The binder covers a patch of helix, strand and loop on a BLUF domain-containing protein from Maricaulis. It is a 69-residue minibinder, and it meets this surface with two helices of its own.

Target sequence: MLHRMVLTARSEIDLGAGSLSGPLGFLLTACMKTSIENCLTGEMAWQGDQFFLVMEGERRPLLRFLASARRDARLSQMRRLEFSAIDQREFETWSVGQRTGKGVVGVEALTAGEVRALIRDITNQNRIATSPRLILAA

Starting binder: MSEEERERERKIIRYVQMFIILVSLGAQNLERFLKKGKSPEEKEKAIEDFVEGVKLHYDDLIENVERLL

A model of the two together, with the target as the first chain:
Amino acid sequence: MLHRMVLTARSEIDLGAGSLSGPLGFLLTACMKTSIENCLTGEMAWQGDQFFLVMEGERRPLLRFLASARRDARLSQMRRLEFSAIDQREFETWSVGQRTGKGVVGVEALTAGEVRALIRDITNQNRIATSPRLILAA
Amino acid sequence: MSEEERERERKIIRYVQMFIILVSLGAQNLERFLKKGKSPEEKEKAIEDFVEGVKLHYDDLIENVERLL
Repeated sequence: MLHRMVLTARSEIDLGAGSLSGPLGFLLTACMKTSIENCLTGEMAWQGDQFFLVMEGERRPLLRFLASARRDARLSQMRRLEFSAIDQREFETWSVGQRTGKGVVGVEALTAGEVRALIRDITNQNRIATSPRLILAA
Repeated sequence: MSEEERERERKIIRYVQMFIILVSLGAQNLERFLKKGKSPEEKEKAIEDFVEGVKLHYDDLIENVERLL
């Protein structure tokens, strides 16, 4: 049965200045490769040192992803805000975005719905998509 | 085409998409770094690191795609 999971975490690595060959590149690679191998899709965003994730897939692969993320020293303060059954996928692949500046004020008080809206806002403003049109628009 | 073949092709596409995402993020970060008043030496190092990162992730992409073929 398909499920949705909404997560927040604090990054122990510098997400804004990271090199592809450094800790940021390795963190993103681990997340995305795991997602591909386990048919997980969703949206990923960060601002400051705050990391936000919404994922969809089968229940057990999602729980394994969360368990691995909780063991990852590059992440801390992992919070699961939602884990619920869904009828159909909203996301066909991954969208990733980042927003400059300091983290969101009051992030600990955000609901799952507010986090999902925040992720959508960040990914729409700074969409890094698999579409060639986005790449060319710059 | 079998369902297994379709699934394999979808995974290949997603690995290509992962590579594009990683390179695009790295380029954004490089651009931001170069605008911060860094020394010429620091800028050269950042460019070299970006290029090495692209090479590393390209090799990873090829490895994953070849495994699926």

Every structure here is computed, and every verdict on binding is a prediction drawn from a modelled interface, not a measurement. Each trial mutates the binder and is compared with the current lead, initially the starting design.

Asp60, on the binder's second helix, forms a salt bridge with target Lys33. For binding, is p.Asp60Asn an upgrade or a downgrade?

Prediction: An upgrade, and it becomes the current lead. Asn60 keeps no steady contact, but binder Asn64 now hydrogen-bonds to Lys33 and binder Met18 reaches target Thr29. These gains may outweigh the costs: binder Lys11 loses its salt bridge to target Glu37, and binder Arg67 sits near the like-charged Lys33.

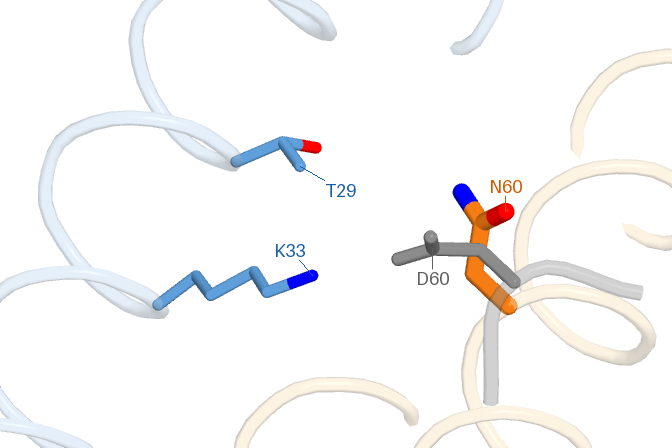
The p.Asp60Asn site with target Thr29 and Lys33, showing the old side chain in gray, the new in orange and target residues in blue. Throughout, dashed lines are the polar contacts of just the one model drawn; only those that persist from model to model count as bonds in the text.

On the first helix, binder Leu22 rests against target Leu28 and Met32, while Asn29 hydrogen-bonds to target Gln98 and the Gly18 backbone. Is it true that p.Leu22Ile/p.Asn29Thr would leave binding unaffected?

Prediction: No, binding would drop sharply. Ile22 loses Leu28, and Thr29 keeps the Gln98 bond but loses the backbone one. Both replacements branch close to the main chain, which may limit their reach, though the blame cannot be divided between them.

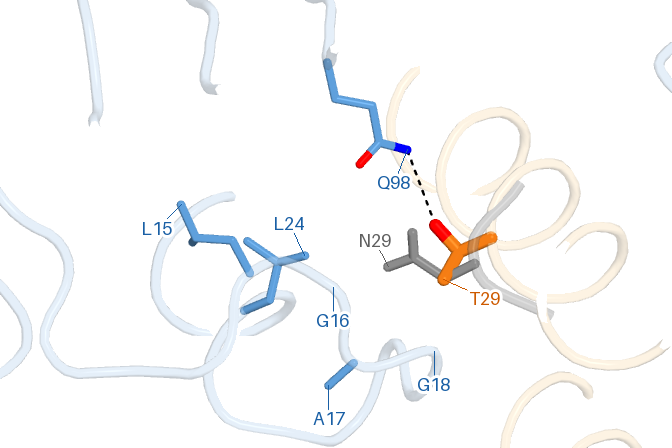
The p.Asn29Thr site with target Leu15 through Gly18, Leu24 and Gln98.

Binder Gln17, in the first helix, hydrogen-bonds to target Thr93. Is p.Gln17Arg predicted to be the better binder?

Prediction: No, predicted worse. Arg17 retains the hydrogen bond and lies against target Thr93 and Ile135, so the contacts do not explain the decline.

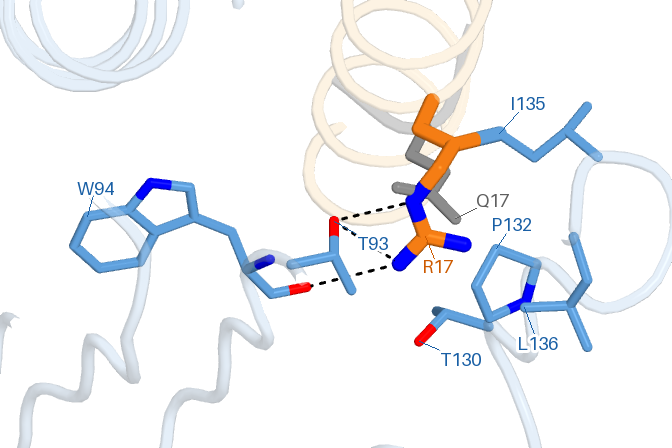
The p.Gln17Arg site with target Thr93, Trp94, Thr130 and Ile135.

Binder Arg14 leans on target Ile36, one helical turn from Gln17 and its bond to Thr93. Is p.Arg14Gly/p.Gln17Arg predicted to strengthen or weaken binding?

Prediction: Predicted to strengthen it, and both mutations enter the current lead. Gly14 only grazes Ile36, and Arg17 rests on Thr93. Binder Lys11 regains its salt bridge with target Glu37, and binder Arg10 meets target Cys39. Since Arg17 alone was unfavorable, the gain points to Gly14, which may let this end of the helix settle against the target.

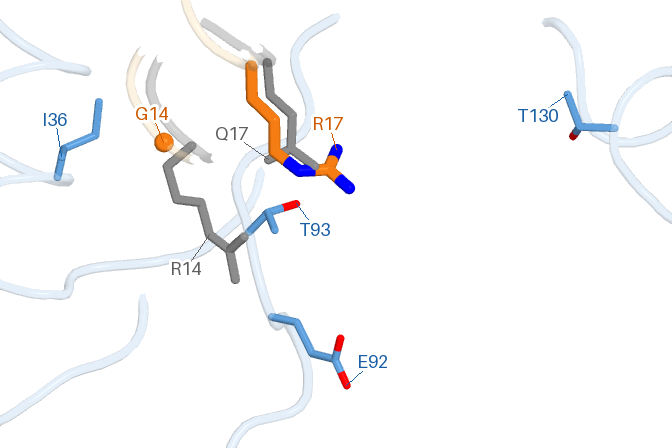
The p.Arg14Gly/p.Gln17Arg sites with target Ile36, Glu92, Thr93 and Thr130.

In the first helix, binder Glu9 has no lasting target contact, whereas Leu25 touches target Trp46, Val96 and Gln98. If p.Glu9Leu/p.Leu25Val were made, would you call the result a stronger or weaker binder?

Prediction: Stronger, and the pair is carried forward. Leu9 also stays off the target, while Val25 sits against Leu28 and Trp46. Binder Asn29 gains a hydrogen bond to the target Leu15 backbone, and binder Arg32 gains one to Gln98. The smaller valine may let these neighbors approach, but neither mutation is tested alone.

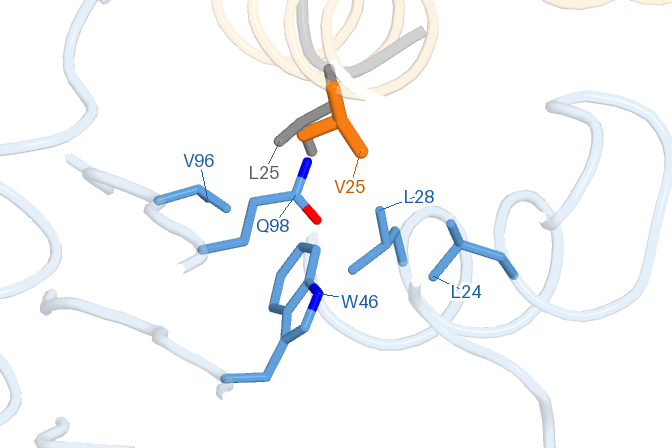
The p.Leu25Val site with target Leu24, Leu28, Trp46, Val96 and Gln98.

Binder Arg17 now lies against target Thr93. Is p.Arg17Ala an upgrade or a downgrade for binding?

Prediction: A downgrade. Ala17 gives up Thr93 and only brushes target Thr130. A methyl group is probably too short to cover this edge of the site.

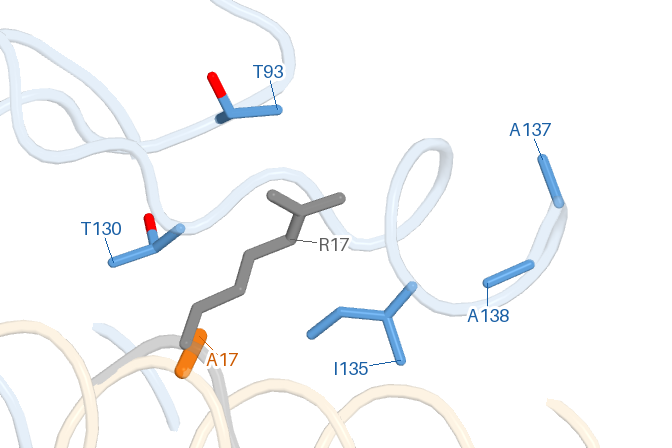
The p.Arg17Ala site with target Thr93, Thr130 and Ile135.

Binder Val54, on the second helix, makes glancing contact with target Leu20. Is it true that p.Val54Ala would leave binding unaffected?

Prediction: Yes, essentially unaffected, so the current lead stands. Ala54 has no steady contact, and binder Asn29 picks up a hydrogen bond to the target Ala17 backbone. The valine's light touch apparently contributes little.

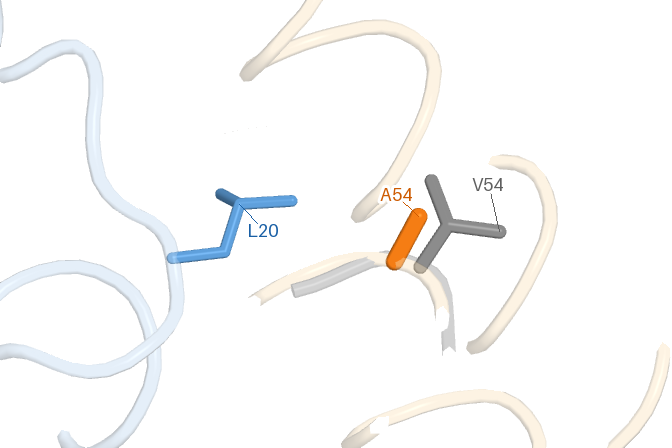
The p.Val54Ala site with target Leu20.

Binder Asn29 touches target Gly16 and hydrogen-bonds to both Gln98 and the Leu15 backbone. Is p.Asn29Glu predicted to be the better binder?

Prediction: No, predicted worse. Glu29 holds on to Gln98 but loses the loop, and binder Gln28 loses its own bond to Gln98. Asparagine's short amide can both donate and accept hydrogen bonds, which probably suits this backbone better than a longer carboxylate that only accepts them.

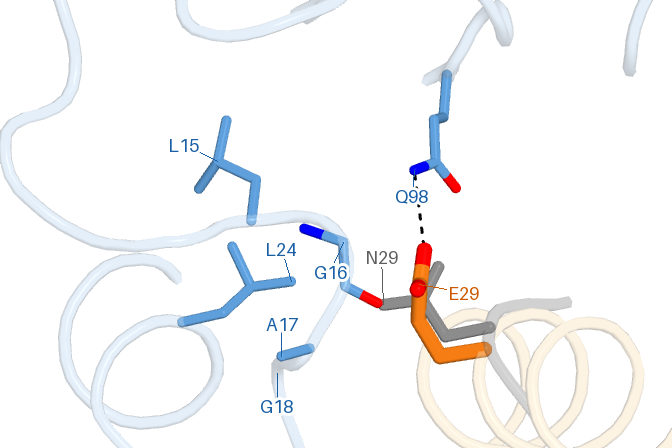
The p.Asn29Glu site with target Leu15 through Gly18, Leu24 and Gln98.

Binder Leu22 contacts target Leu28 and Met32, and Asn64, on the second helix, hydrogen-bonds to target Lys33. Is p.Leu22Phe/p.Asn64Gln predicted to strengthen or weaken binding?

Prediction: Predicted to weaken it. Phe22 spreads across target Leu20, Gly25, Leu28 and Thr29 but leaves Met32, and Gln64 merely skims Lys33. Binder Ile21 also loses Met32, and Val25 loses Leu28. The ring may disturb the nonpolar fit, although the lost hydrogen bond could matter too.

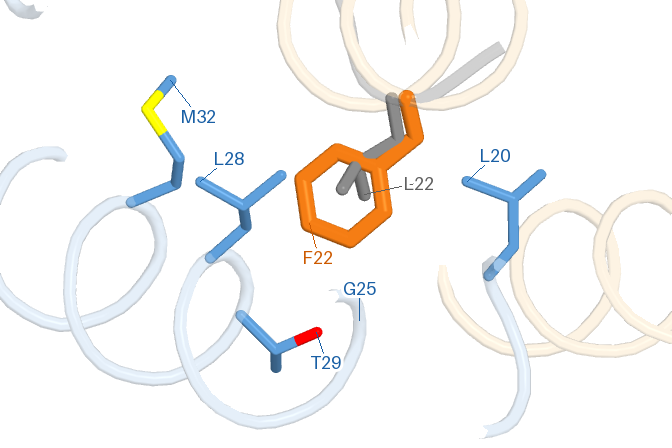
The p.Leu22Phe site with target Leu20, Gly25, Leu28, Thr29 and Met32.

Binder Arg17 still rests on target Thr93. Would p.Arg17Thr give a stronger or weaker binder?

Prediction: Weaker. Thr17 makes only faint contact with target Thr93 and Trp94. Together with the alanine result, this suggests that the position needs reach, although length alone cannot explain why glutamine outdid arginine earlier.

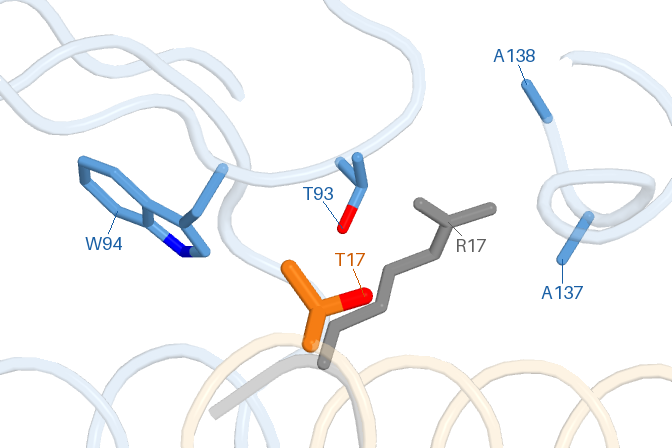
The p.Arg17Thr site with target Thr93, Trp94, Ala137 and Ala138.

Binder Lys11, early in the first helix, lies along target Ile36 and Glu37 and forms a salt bridge with the latter. For binding, is p.Lys11Met an upgrade or a downgrade?

Prediction: A downgrade. Met11 keeps Ile36 but loses Glu37, and a new contact between binder Arg17 and target Pro132 does not compensate. Methionine resembles lysine's greasy stem without its charged tip, so the missing charge is the likely cause.

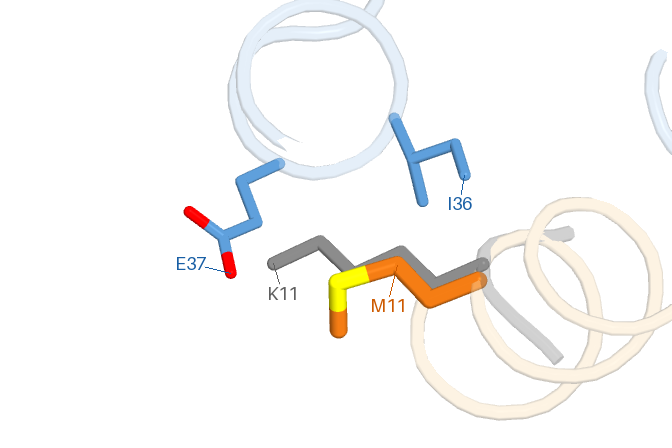
The p.Lys11Met site with target Ile36 and Glu37.

Binder Gly14 sits just within reach of target Ile36. Is it true that p.Gly14Pro would leave binding unaffected?

Prediction: No, binding would drop a great deal. Pro14 presses against Ile36, while binder Lys11 loses both Ile36 and Glu37, salt bridge included. The ring probably crowds this spot, and proline also interrupts a helix's backbone hydrogen bonding.

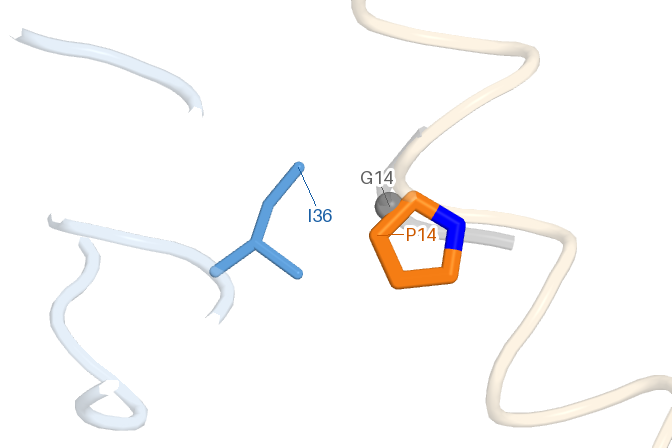
The p.Gly14Pro site with target Ile36.

Binder Leu56, in the second helix, lies against target Ser21. Is p.Leu56Val predicted to be the better binder?

Prediction: No, predicted comparable, and the current lead is kept. Val56 scarcely reaches Ser21, while binder Asn29 adds contact with target Ala17, including a backbone hydrogen bond. Either the changes offset each other or the Ser21 contact matters little.

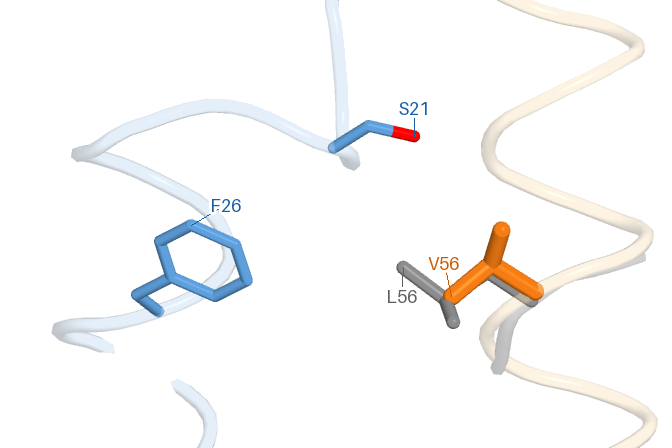
The p.Leu56Val site with target Ser21 and Phe26.

On the second helix, binder Lys45 has no persistent target contact, and Asn64 hydrogen-bonds to target Lys33. Is p.Lys45Glu/p.Asn64Asp predicted to strengthen or weaken binding?

Prediction: Predicted to weaken it. Glu45 stays clear of the target, and Asp64 forms a salt bridge with Lys33. The contacts offer no clear explanation, and the charge reversal at 45 may contribute. Still, as with Asp60, the design that pairs an acid with Lys33 comes off worse.

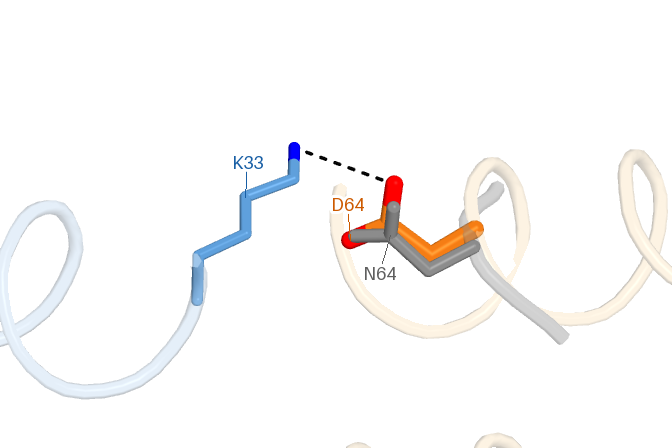
The p.Asn64Asp site with target Lys33.

Binder Gly14 has only its slight contact with target Ile36. If p.Gly14Thr were made, would the result be a stronger or weaker binder?

Prediction: Much weaker. Thr14 meets Ile36 more fully, but binder Lys11 loses its bridge to Glu37 and binder Leu22 loses Met32. Threonine lacks proline's backbone constraint yet fares similarly, which suggests that bulk beside Ile36 shifts the helix away from better contacts.

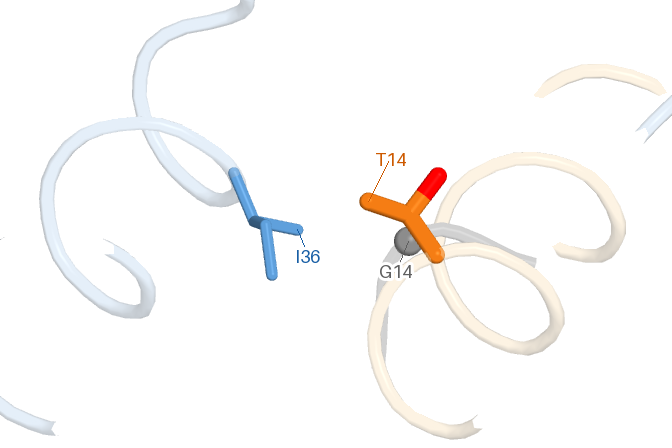
The p.Gly14Thr site with target Ile36.

In the first helix, binder Leu22 nestles against target Leu28 and Met32, and Gln28 hydrogen-bonds to target Gln98. Is p.Leu22His/p.Gln28Met an upgrade or a downgrade for binding?

Prediction: A downgrade. His22 keeps Leu28 and hydrogen-bonds to target Thr29 and the Gly25 backbone, but loses Met32. Met28 trades the Gln98 bond for contact with target Ile128. Either mutation could be responsible, though every replacement tried at 22 gives up Leu28 or Met32.

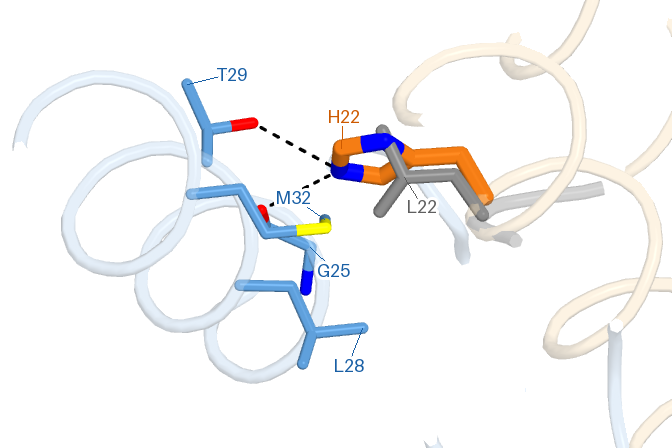
The p.Leu22His site with target Gly25, Leu28, Thr29 and Met32.

The best design overall carries p.Glu9Leu/p.Arg14Gly/p.Gln17Arg/p.Leu25Val/p.Asp60Asn. It is predicted to bind far better than the starting design, and its interface is modelled with confidence.

Final binder: MSEEERERLRKIIGYVRMFIILVSVGAQNLERFLKKGKSPEEKEKAIEDFVEGVKLHYDNLIENVERLL

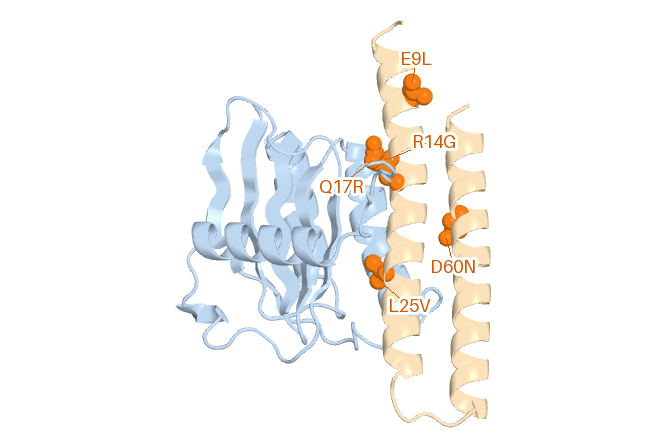
The whole final complex, with the target in pale blue, the binder in pale orange and side chains that differ from the start as orange spheres.

What does this target want from a binder?

The predictions favor a nonpolar center on the first helix, with binder Met18, Ile21, Leu22 and Val25 covering target Leu28, Met32, Ile36, Trp46 and Val96. Leucine at 22 and valine at 25 belong to the preferred combination, though neither position was varied alone.

At one end, the predictions favor a positive Lys11 facing target Glu37, which binder Tyr15 and Arg67 also engage, and glycine at 14 beside Ile36. At the other, they favor the short amide of Asn29 between the target's Leu15 loop and Gln98, with binder Gln28 and Arg32 also bonding to Gln98. Position 17 does better with a long side chain that reaches target Thr93 than with a short one.

On the second helix, binder Phe50 and His57 hold target Leu20, and neutral asparagines at 60 and 64 are preferred near target Lys33, with less certainty at 64. Positions 54 and 56 tolerate smaller side chains. The predictions argue against bulk at 14, loss of the charge at 11, glutamate at 29, and assuming that an extra contact or salt bridge must improve binding.